# Mutating a nanobody against a Roadblock/LAMTOR2 domain

Our target is a bacterial Roadblock/LAMTOR2 domain-containing protein.

Here is its sequence: MDFRGILLEMIHNVEGSIASSFCGIDGIGVETVVLDKDIDANEAEVEISTMLKVIGEIANNLQAGNIRSFIFEAEKFNGLLEKCGNDYFICILLKPESNIGKARYVLRKYAKMIEKEI

And here is the starting nanobody, numbered sequentially rather than by an antibody scheme: QVQLQESGGGLVQAGDSLRLSCAASGRTSRIAAMGWFRQAPGKEREFVAASYKSNFYTDSVKGRFTISRNNAKNTVYLQMNSLKPEDTAVYYCVAVELRPVGSGGVYQVDMYWGQGTQVTVSS

The predicted pose of the binder on its target:
């Protein structure tokens, strides 16, 4: 499976894409591609990884079961995460004026596509 | 530095076919993917197709457009069949480098764009 190609395709289908990542539910990154040259690529990967760990801890503490998706909106960028199979997430960062609804649709589409291949 | 030159655009009737070509020159050894975007009048630029290790298409062109790549010539082609008026746009060639940064698994996307070729599909 070529995760870099899938991540590239995903971010090019959503206007305003900053970066996308495929990572484990433990926050360990598998592949991350960064489109926006103004964003520090390594810092973005670290922060996505940290966010996944915190969300997982919160879900565990609340006995909520497995996280399926997560969306946050902030002044400088938005983030969406979608569960991919049992052990992974696919993530996308977007500029704040981006189309969240389209991004969510695209993210779910690619998560299902990857899930069939793992 | 990568330079891209598109060709093959034109005016055609609905149902016709066109083949676009894009040749890359300059420092081409690091190109990971080549592809096509398009921009219709009054619309945002949209992804059409890309050739990486496999081929990817936007939903509206699947089954009608075929991307192919000749790596020896650093050239990408877009065969466009069953053209519709809604395919009318300026088509831009893109070359993509995936530049590794920092620790493994993190890549910066560097994109190089052509000047575009007009495709007009009349009804």
């Amino acid at each position: 499976m070529d995760f870099r190609g899938i991540l590239l395709e995903m971010i090019h289908n959503v206007e305003g894409s900053i970066a996308s990542s495929f990572c484990g539910i433990d926050g360990i990154g598998v592949e991350t591609v960064v489109l926006d040259k103004d964003i520090d690529a390594n810092e973005a990967e670290v922060e996505i990884s940290t966010m996944l760990k915190v969300i997982g801890e919160i879900a565990n503490n609340l006995q909520a079961g497995n996280i399926r998706s997560f969306i946050f909106e902030a002044e400088k960028f938005n983030g969406l995460l979608e569960k991919c199979g049992n052990d992974y997430f696919i993530c996308i960062l977007l500029k704040p004026e981006s189309n969240i609804g389209k991004a969510r649709y695209v993210l779910r589409k690619y998560a299902k596509m990857i899930e069939k291949e793992i | 530095q990568v330079q891209l030159q598109e060709s093959g655009g034109g005016l055609v009737q609905a149902g016709d076919s066109l083949r676009l070509s894009c040749a890359a020159s300059g420092r081409t050894s690091r190109i990971a993917a080549m592809g096509w975007f398009r921009q219709a009048p009054g619309k945002e630029r949209e992804f059409v197709a890309a050739s990486y290790k496999s081929n990817f298409y936007t939903d509206s062109v699947k089954g009608r457009f075929t991307i192919s790549r000749n790596n020896a010539k650093n050239t990408v082609y877009l065969q466009m069949n069953s053209l519709k008026p809604e395919d009318t746009a300026v088509y831009y060639c893109v070359a993509v480098e995936l530049r590794p940064v920092g620790s493994g698994g993190v890549y910066q996307v560097d994109m190089y764009w052509g000047q575009g070729t007009q495709v007009t599909v009349s009804s």

Every structure and every effect we discuss is computed, and none is measured in an experiment.

## 1. Serine 103 to arginine

We begin in the nanobody's CDR3 loop, changing serine 103 to arginine. Predicted binding is essentially unchanged, so the starting design remains our baseline, the best design so far. The serine only grazes the target's Asn42, and the much longer arginine does no more. The nanobody's Tyr52 and Lys53 pick up polar contacts with target Asp2, to no net benefit.

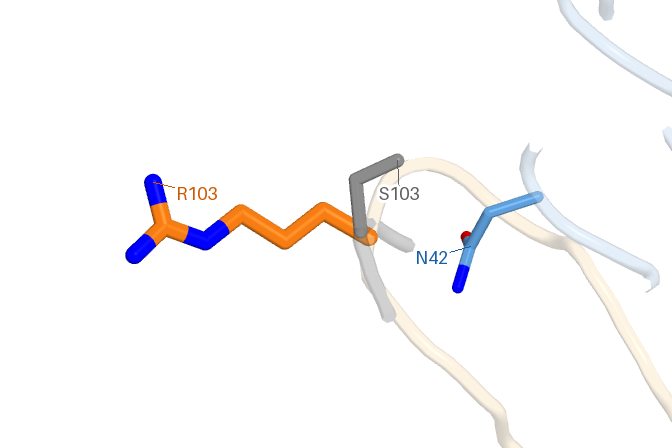
Serine 103 to arginine, with the old side chain in gray, the new one in orange and the target's Asn42 in blue. Only one of the repeated predictions is pictured each time, with dashes for its possible hydrogen bonds; the text counts only contacts that most of the models share.

## 2. Threonine 58 to asparagine, glycine 102 to tyrosine

This mutant pairs threonine 58 to asparagine in CDR2 with glycine 102 to tyrosine in CDR3. It comes out far behind in the prediction. The original residues only brush the target, at Asn13 and Asn42 respectively, and the mutant cannot be placed reliably. Perhaps the loop needs glycine's small size or flexibility, but we cannot tell which mutation is responsible.

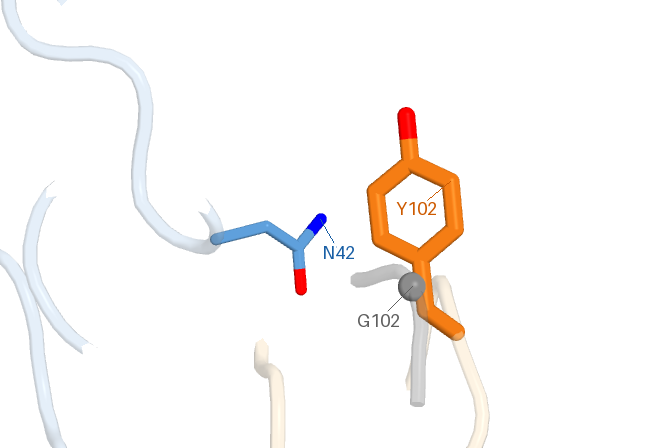
Glycine 102 to tyrosine, laid onto the baseline's pose beside target Asn42.

## 3. Valine 106 to glycine

Now take valine 106 to glycine, in CDR3. This is predicted to diminish binding sharply. The valine rests against the target's Ala41 and Glu45, and without it no dependable binding geometry emerges. Glycine probably gives up useful packing, and it may also loosen the neighboring backbone, which pairs with a strand of the target.

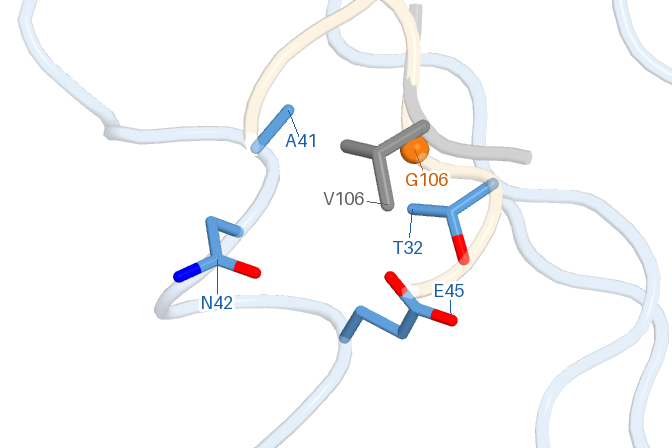
Valine 106 to glycine, with target Thr32, Ala41, Asn42 and Glu45.

## 4. Phenylalanine 56 to methionine, valine 96 to proline

Here we combine phenylalanine 56 to methionine in CDR2 with valine 96 to proline in CDR3. The prediction puts the mutant about level with the baseline, which we keep. Phenylalanine lies against Gly5 and Glu9 on the target's first helix, while methionine retains only Glu9. Proline keeps valine's contact with target Leu8 and adds His12. Elsewhere, some polar contacts form, while the salt bridge from nanobody Asp59 to target Lys109 disappears. The gains and losses may simply cancel.

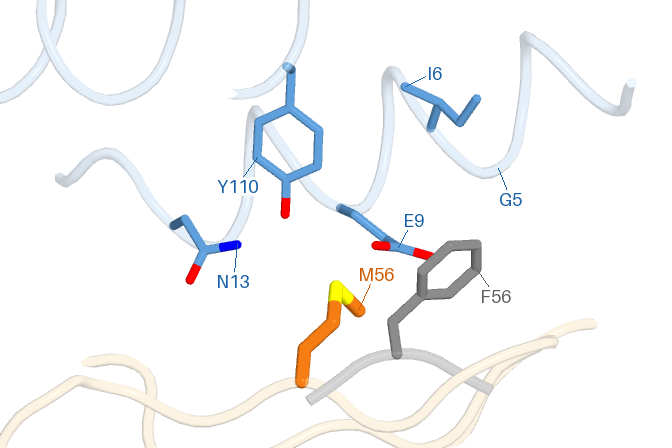
Phenylalanine 56 to methionine, with target residues including Gly5, Glu9 and Asn13.

## 5. Valine 101 to methionine

What about valine 101 to methionine, in CDR3? In the prediction, it falls a long way behind. The valine scarcely reaches the target's Ala41 and Asn42, and the mutant has no trustworthy placement, so contacts cannot explain this. One possibility is that a longer, unbranched side chain disturbs the shape of the loop.

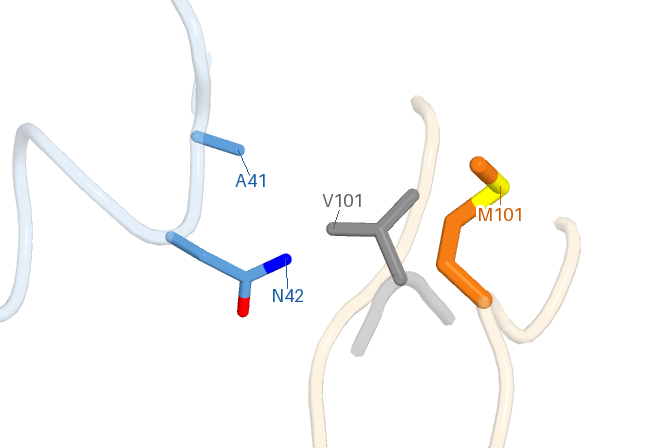
Valine 101 to methionine, laid onto the baseline's pose near target Ala41 and Asn42.

## 6. Methionine 111 to arginine

Farther along CDR3, we change methionine 111 to arginine. This is predicted to boost binding greatly, and the mutant becomes our baseline.

Methionine touches the target's His12 and Leu35. Arginine, whose charged tip sits on a long hydrocarbon stem, keeps only Leu35. Over in the nanobody's CDR2, Tyr52 and Phe56 both settle against target Leu8, while Tyr52 leaves target Asp2 and Asp59 loses its salt bridge. Better cover for that nonpolar leucine may help, but the arginine gains no partner of its own, and the contacts do not account for so large an effect.

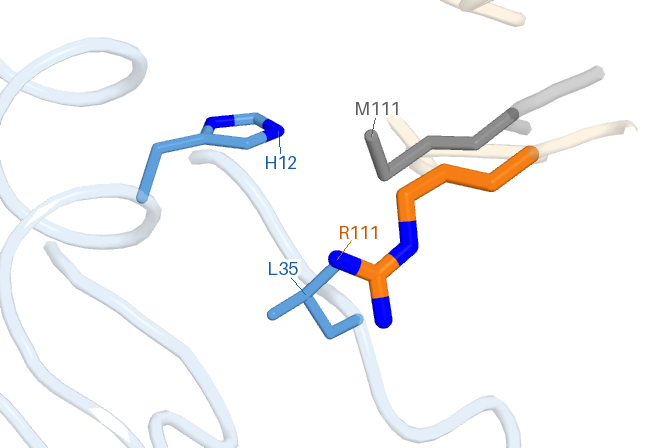
Methionine 111 to arginine, with target His12 and Leu35.

## 7. Leucine 98 to methionine

With Arg111 carried forward, we try leucine 98 to methionine in CDR3. Predicted binding holds steady, and the leucine stays. Both side chains sit against the target's Arg4 and Leu8, and methionine also reaches Val33. Either of these similarly sized hydrophobic residues seems able to do the job.

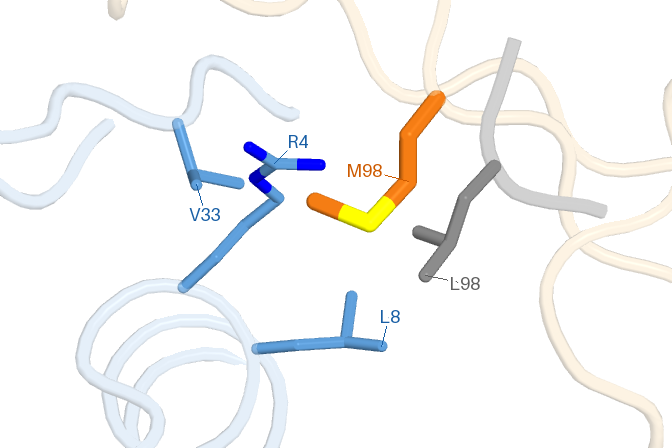
Leucine 98 to methionine, with target Arg4, Leu8 and Val33.

## 8. Tyrosine 52 to glutamine, valine 106 to histidine

Next come tyrosine 52 to glutamine in CDR2 and valine 106 to histidine in CDR3. Together they are predicted to diminish binding substantially.

The tyrosine covers the target's Gly5 and Leu8. Glutamine hydrogen-bonds to the Gly5 backbone but lets go of Leu8, as does the nanobody's Phe56. Histidine keeps valine's contact with target Ala41, loses the packing against Thr32, and hydrogen-bonds to Asn42 and Glu45. Notice that new hydrogen bonds guarantee nothing. Polar groups must shed water to form them, and here they may not repay the lost packing. We cannot assign the loss to either mutation alone.

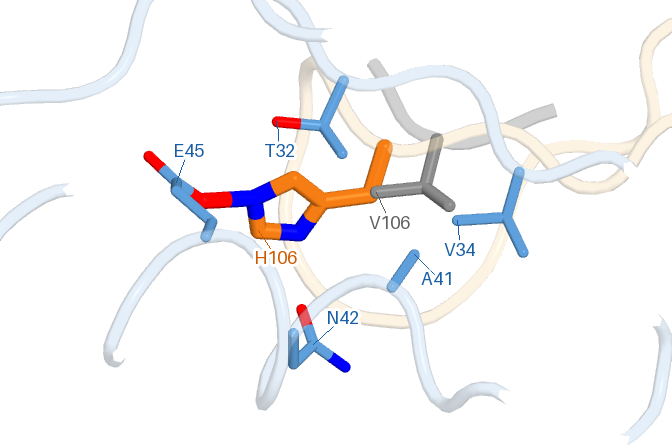
Valine 106 to histidine, with target Thr32, Val34, Ala41, Asn42 and Glu45.

## 9. Valine 106 to isoleucine

Staying at that CDR3 position, we change valine 106 to isoleucine. The prediction is roughly a tie, so we keep valine. In this baseline, valine meets the target's Thr32 and Ala41, and isoleucine extends that to Asn42 and Glu45. A branched hydrophobic side chain appears to suit the site, with no evident reward for extra reach.

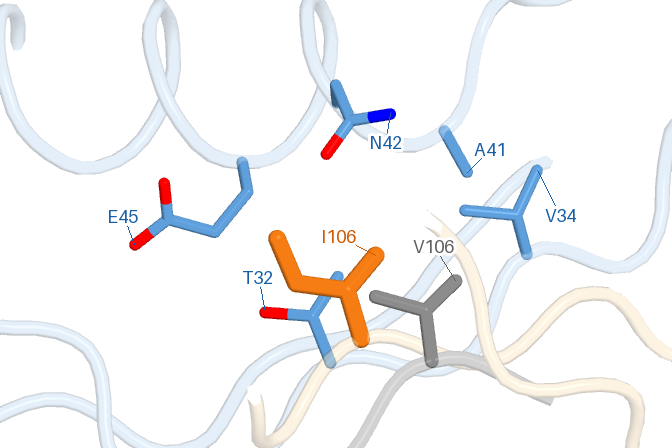
Valine 106 to isoleucine, with target Thr32, Val34, Ala41, Asn42 and Glu45.

## 10. Phenylalanine 56 to tyrosine

Back in CDR2, we change phenylalanine 56 to tyrosine. The mutant comes out far behind the baseline in the prediction. Phenylalanine here lies across the target's Leu8, Glu9 and His12, whereas tyrosine holds only Glu9, and the nanobody's Tyr52 slips off Leu8 too. All we have added is a hydroxyl, which may fit poorly against the helix and displace the ring. That would agree with the earlier tolerance of flexible, nonpolar methionine, although it came with a second mutation.

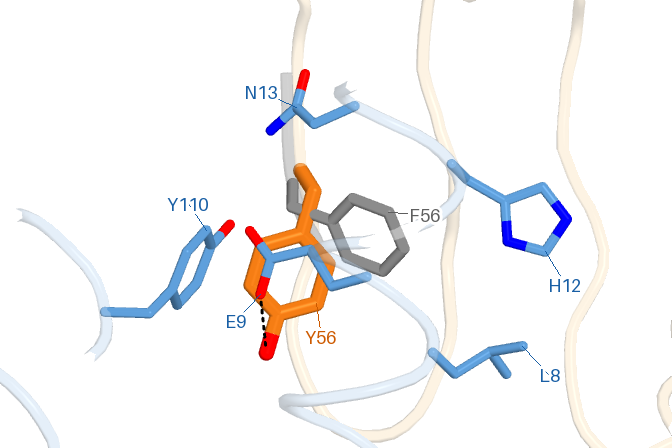
Phenylalanine 56 to tyrosine, with target residues including Leu8, Glu9 and His12.

## 11. Valine 101 to threonine

Now consider valine 101 to threonine, in CDR3. It makes no appreciable difference to predicted binding, and the baseline stands. Neither residue has a lasting contact with the target, though nanobody Ser103 gains a hydrogen bond to target Asn42. Threonine shares valine's compact, branched shape and methionine does not, so shape may matter more here than polarity.

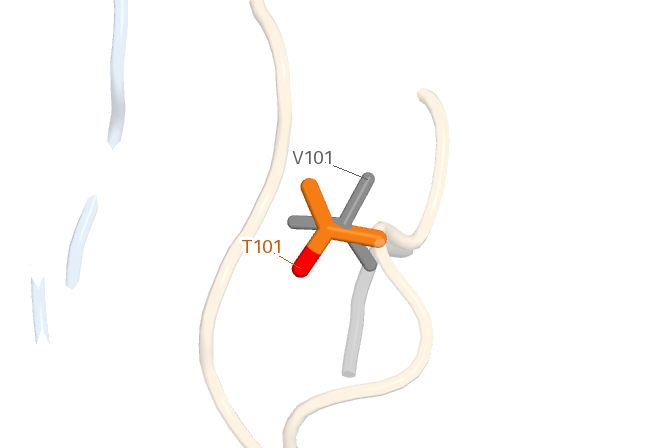
Valine 101 to threonine, with no target residue near enough to be drawn.

## 12. Valine 106 to glycine, glutamine 108 to tyrosine

This mutant has valine 106 to glycine and glutamine 108 to tyrosine, both in CDR3. The pair is predicted to diminish binding. Valine's packing against the target's Thr32 and Ala41 shrinks to a faint touch on Thr32, and nanobody Gly105 loses its backbone hydrogen bond to that threonine. Tyrosine leans on target Val34 and Lys37 but lacks glutamine's hydrogen bonds to the backbone of Val34 and Leu35. Given mutant 3, we can suspect the glycine, though this pair does not isolate it.

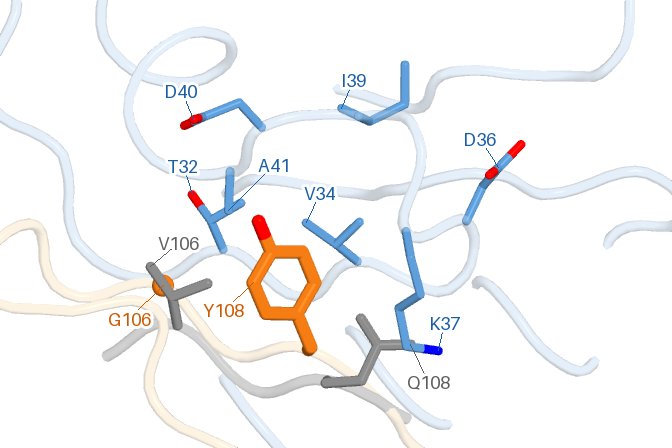
Valine 106 to glycine and glutamine 108 to tyrosine, with target residues including Thr32, Val34, Lys37 and Ala41.

## 13. Arginine 99 to aspartate

Let's reverse a charge in CDR3, with arginine 99 to aspartate. This one comes out behind in the prediction. The arginine sits near the target's Lys37, so you might expect a negative charge to turn repulsion into attraction. But the aspartate finds no stable partner. Meanwhile, nanobody Phe56 shifts from target Leu8 to Gly5, and nanobody Asp59 regains its salt bridge. None of this clearly explains the loss.

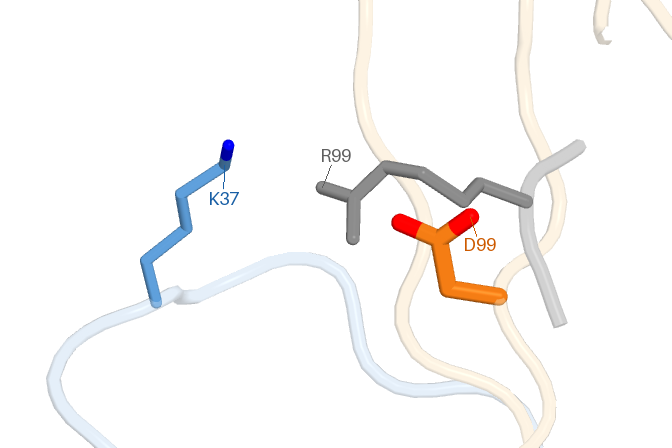
Arginine 99 to aspartate, with target Lys37.

## 14. Alanine 33 to glutamate, lysine 53 to threonine

Here we take alanine 33 to glutamate in CDR1, together with lysine 53 to threonine in CDR2. The mutant comes out ahead in the prediction, and both mutations join Arg111 in the baseline.

Where alanine has no consistent contact, glutamate reaches the target's His12 and forms a hydrogen bond. Threonine removes a positive charge from beside target Arg4 and hydrogen-bonds to Asp2. Elsewhere, nanobody Asp59 again pairs with target Lys109, and nanobody Val109 adds packing against target Val33. Both mutations plausibly improve the polar match, but we cannot divide the credit. The nanobody's Phe56 also leaves target Leu8, so that particular contact seems dispensable.

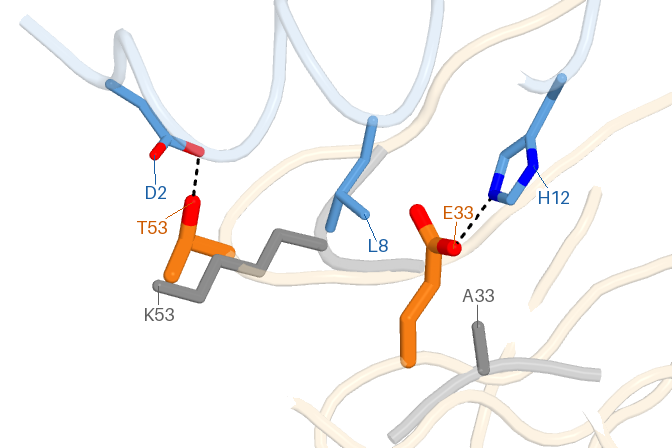
Alanine 33 to glutamate and lysine 53 to threonine, with target Asp2, Leu8 and His12.

## 15. Glutamine 108 to tyrosine

On this baseline, we try glutamine 108 to tyrosine by itself. Predicted binding stays about where it is, and we retain glutamine. Its hydrogen bond to the backbone of target Val34 gives way to tyrosine's bonds to the backbone of Ile39 and Ala41, with the ring resting on Val34 and Ala41. This looks like an even exchange, which points further toward glycine as the trouble in mutant 12.

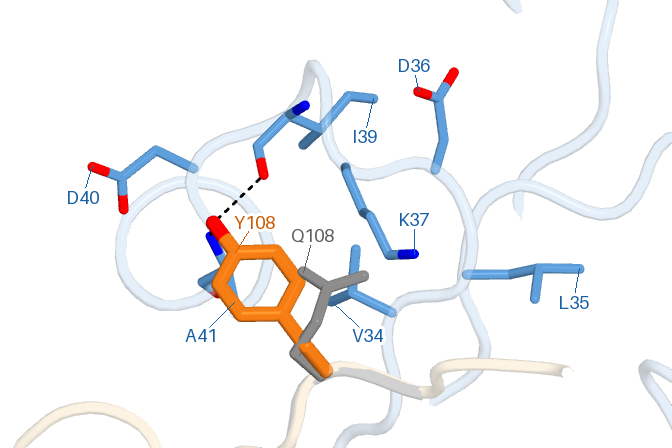
Glutamine 108 to tyrosine, with target residues including Val34, Ile39 and Ala41.

## 16. Serine 103 to arginine, valine 106 to glycine

Now we combine serine 103 to arginine with valine 106 to glycine in CDR3. The prediction puts this mutant behind, and the baseline holds. Position 103 only skims the target's Asn42 with either side chain. Glycine gives up valine's packing against target Ala41 and Glu45 and hardly reaches Thr32. Since the arginine alone is neutral in the starting design, glycine is again the likelier cause.

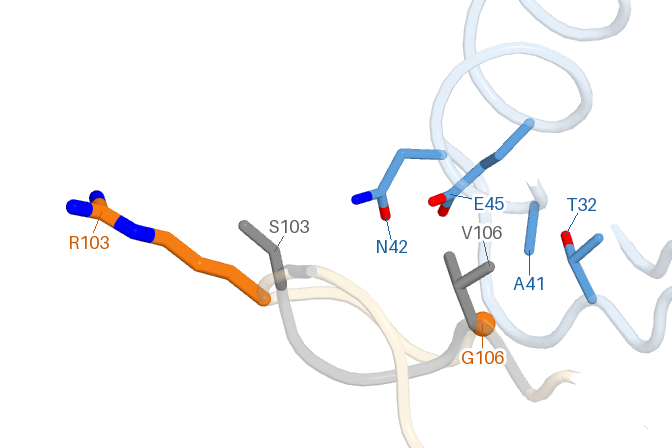
Serine 103 to arginine and valine 106 to glycine, with target Thr32, Ala41, Asn42 and Glu45.

## What this target wants from a binder

Our best design is mutant 14, carrying alanine 33 to glutamate, lysine 53 to threonine and methionine 111 to arginine. It comes out far ahead of the start in the prediction, with a confidently modelled interface.

Here is its sequence: QVQLQESGGGLVQAGDSLRLSCAASGRTSRIAEMGWFRQAPGKEREFVAASYTSNFYTDSVKGRFTISRNNAKNTVYLQMNSLKPEDTAVYYCVAVELRPVGSGGVYQVDRYWGQGTQVTVSS

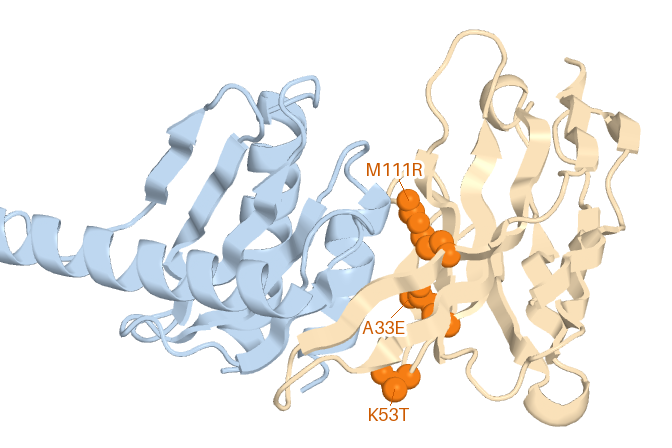
The whole final complex, with the target in pale blue, the nanobody in pale orange and the side chains that differ from the start as orange spheres.

So what do the predictions favor? First, they favor a CDR3 that runs alongside the target's strand, with Gly105, Tyr107 and Val109 bonding backbone to backbone with target Thr32 and Val34. In that stretch of the nanobody, position 106 does best with valine or isoleucine, and position 108 accepts glutamine or tyrosine. Nanobody Asp110 pairs with target Lys37, and arginine at 111, against target Leu35, gives the largest predicted gain.

Second, they favor hydrophobic and aromatic cover for the target's first helix. The nanobody's Tyr52, Leu98 and Val109 gather around target Leu8, with methionine also acceptable at 98. Its Phe56 lies over target Gly5 and Glu9, and its framework residues Phe37 and Phe47 meet target His12. Around that patch, nanobody Glu33 and Thr53 are favored as a pair, offering hydrogen bonds to target His12 and Asp2.

As for what to avoid in the nanobody, the predictions go against glycine at 106, tyrosine at 56, methionine at 101 and aspartate at 99. They also disfavor Asn58 with Tyr102, and Gln52 with His106. Overall, they favor preserving the existing packing and strand pairing as polar contacts are added, and taking care even with loop residues that hardly meet the target.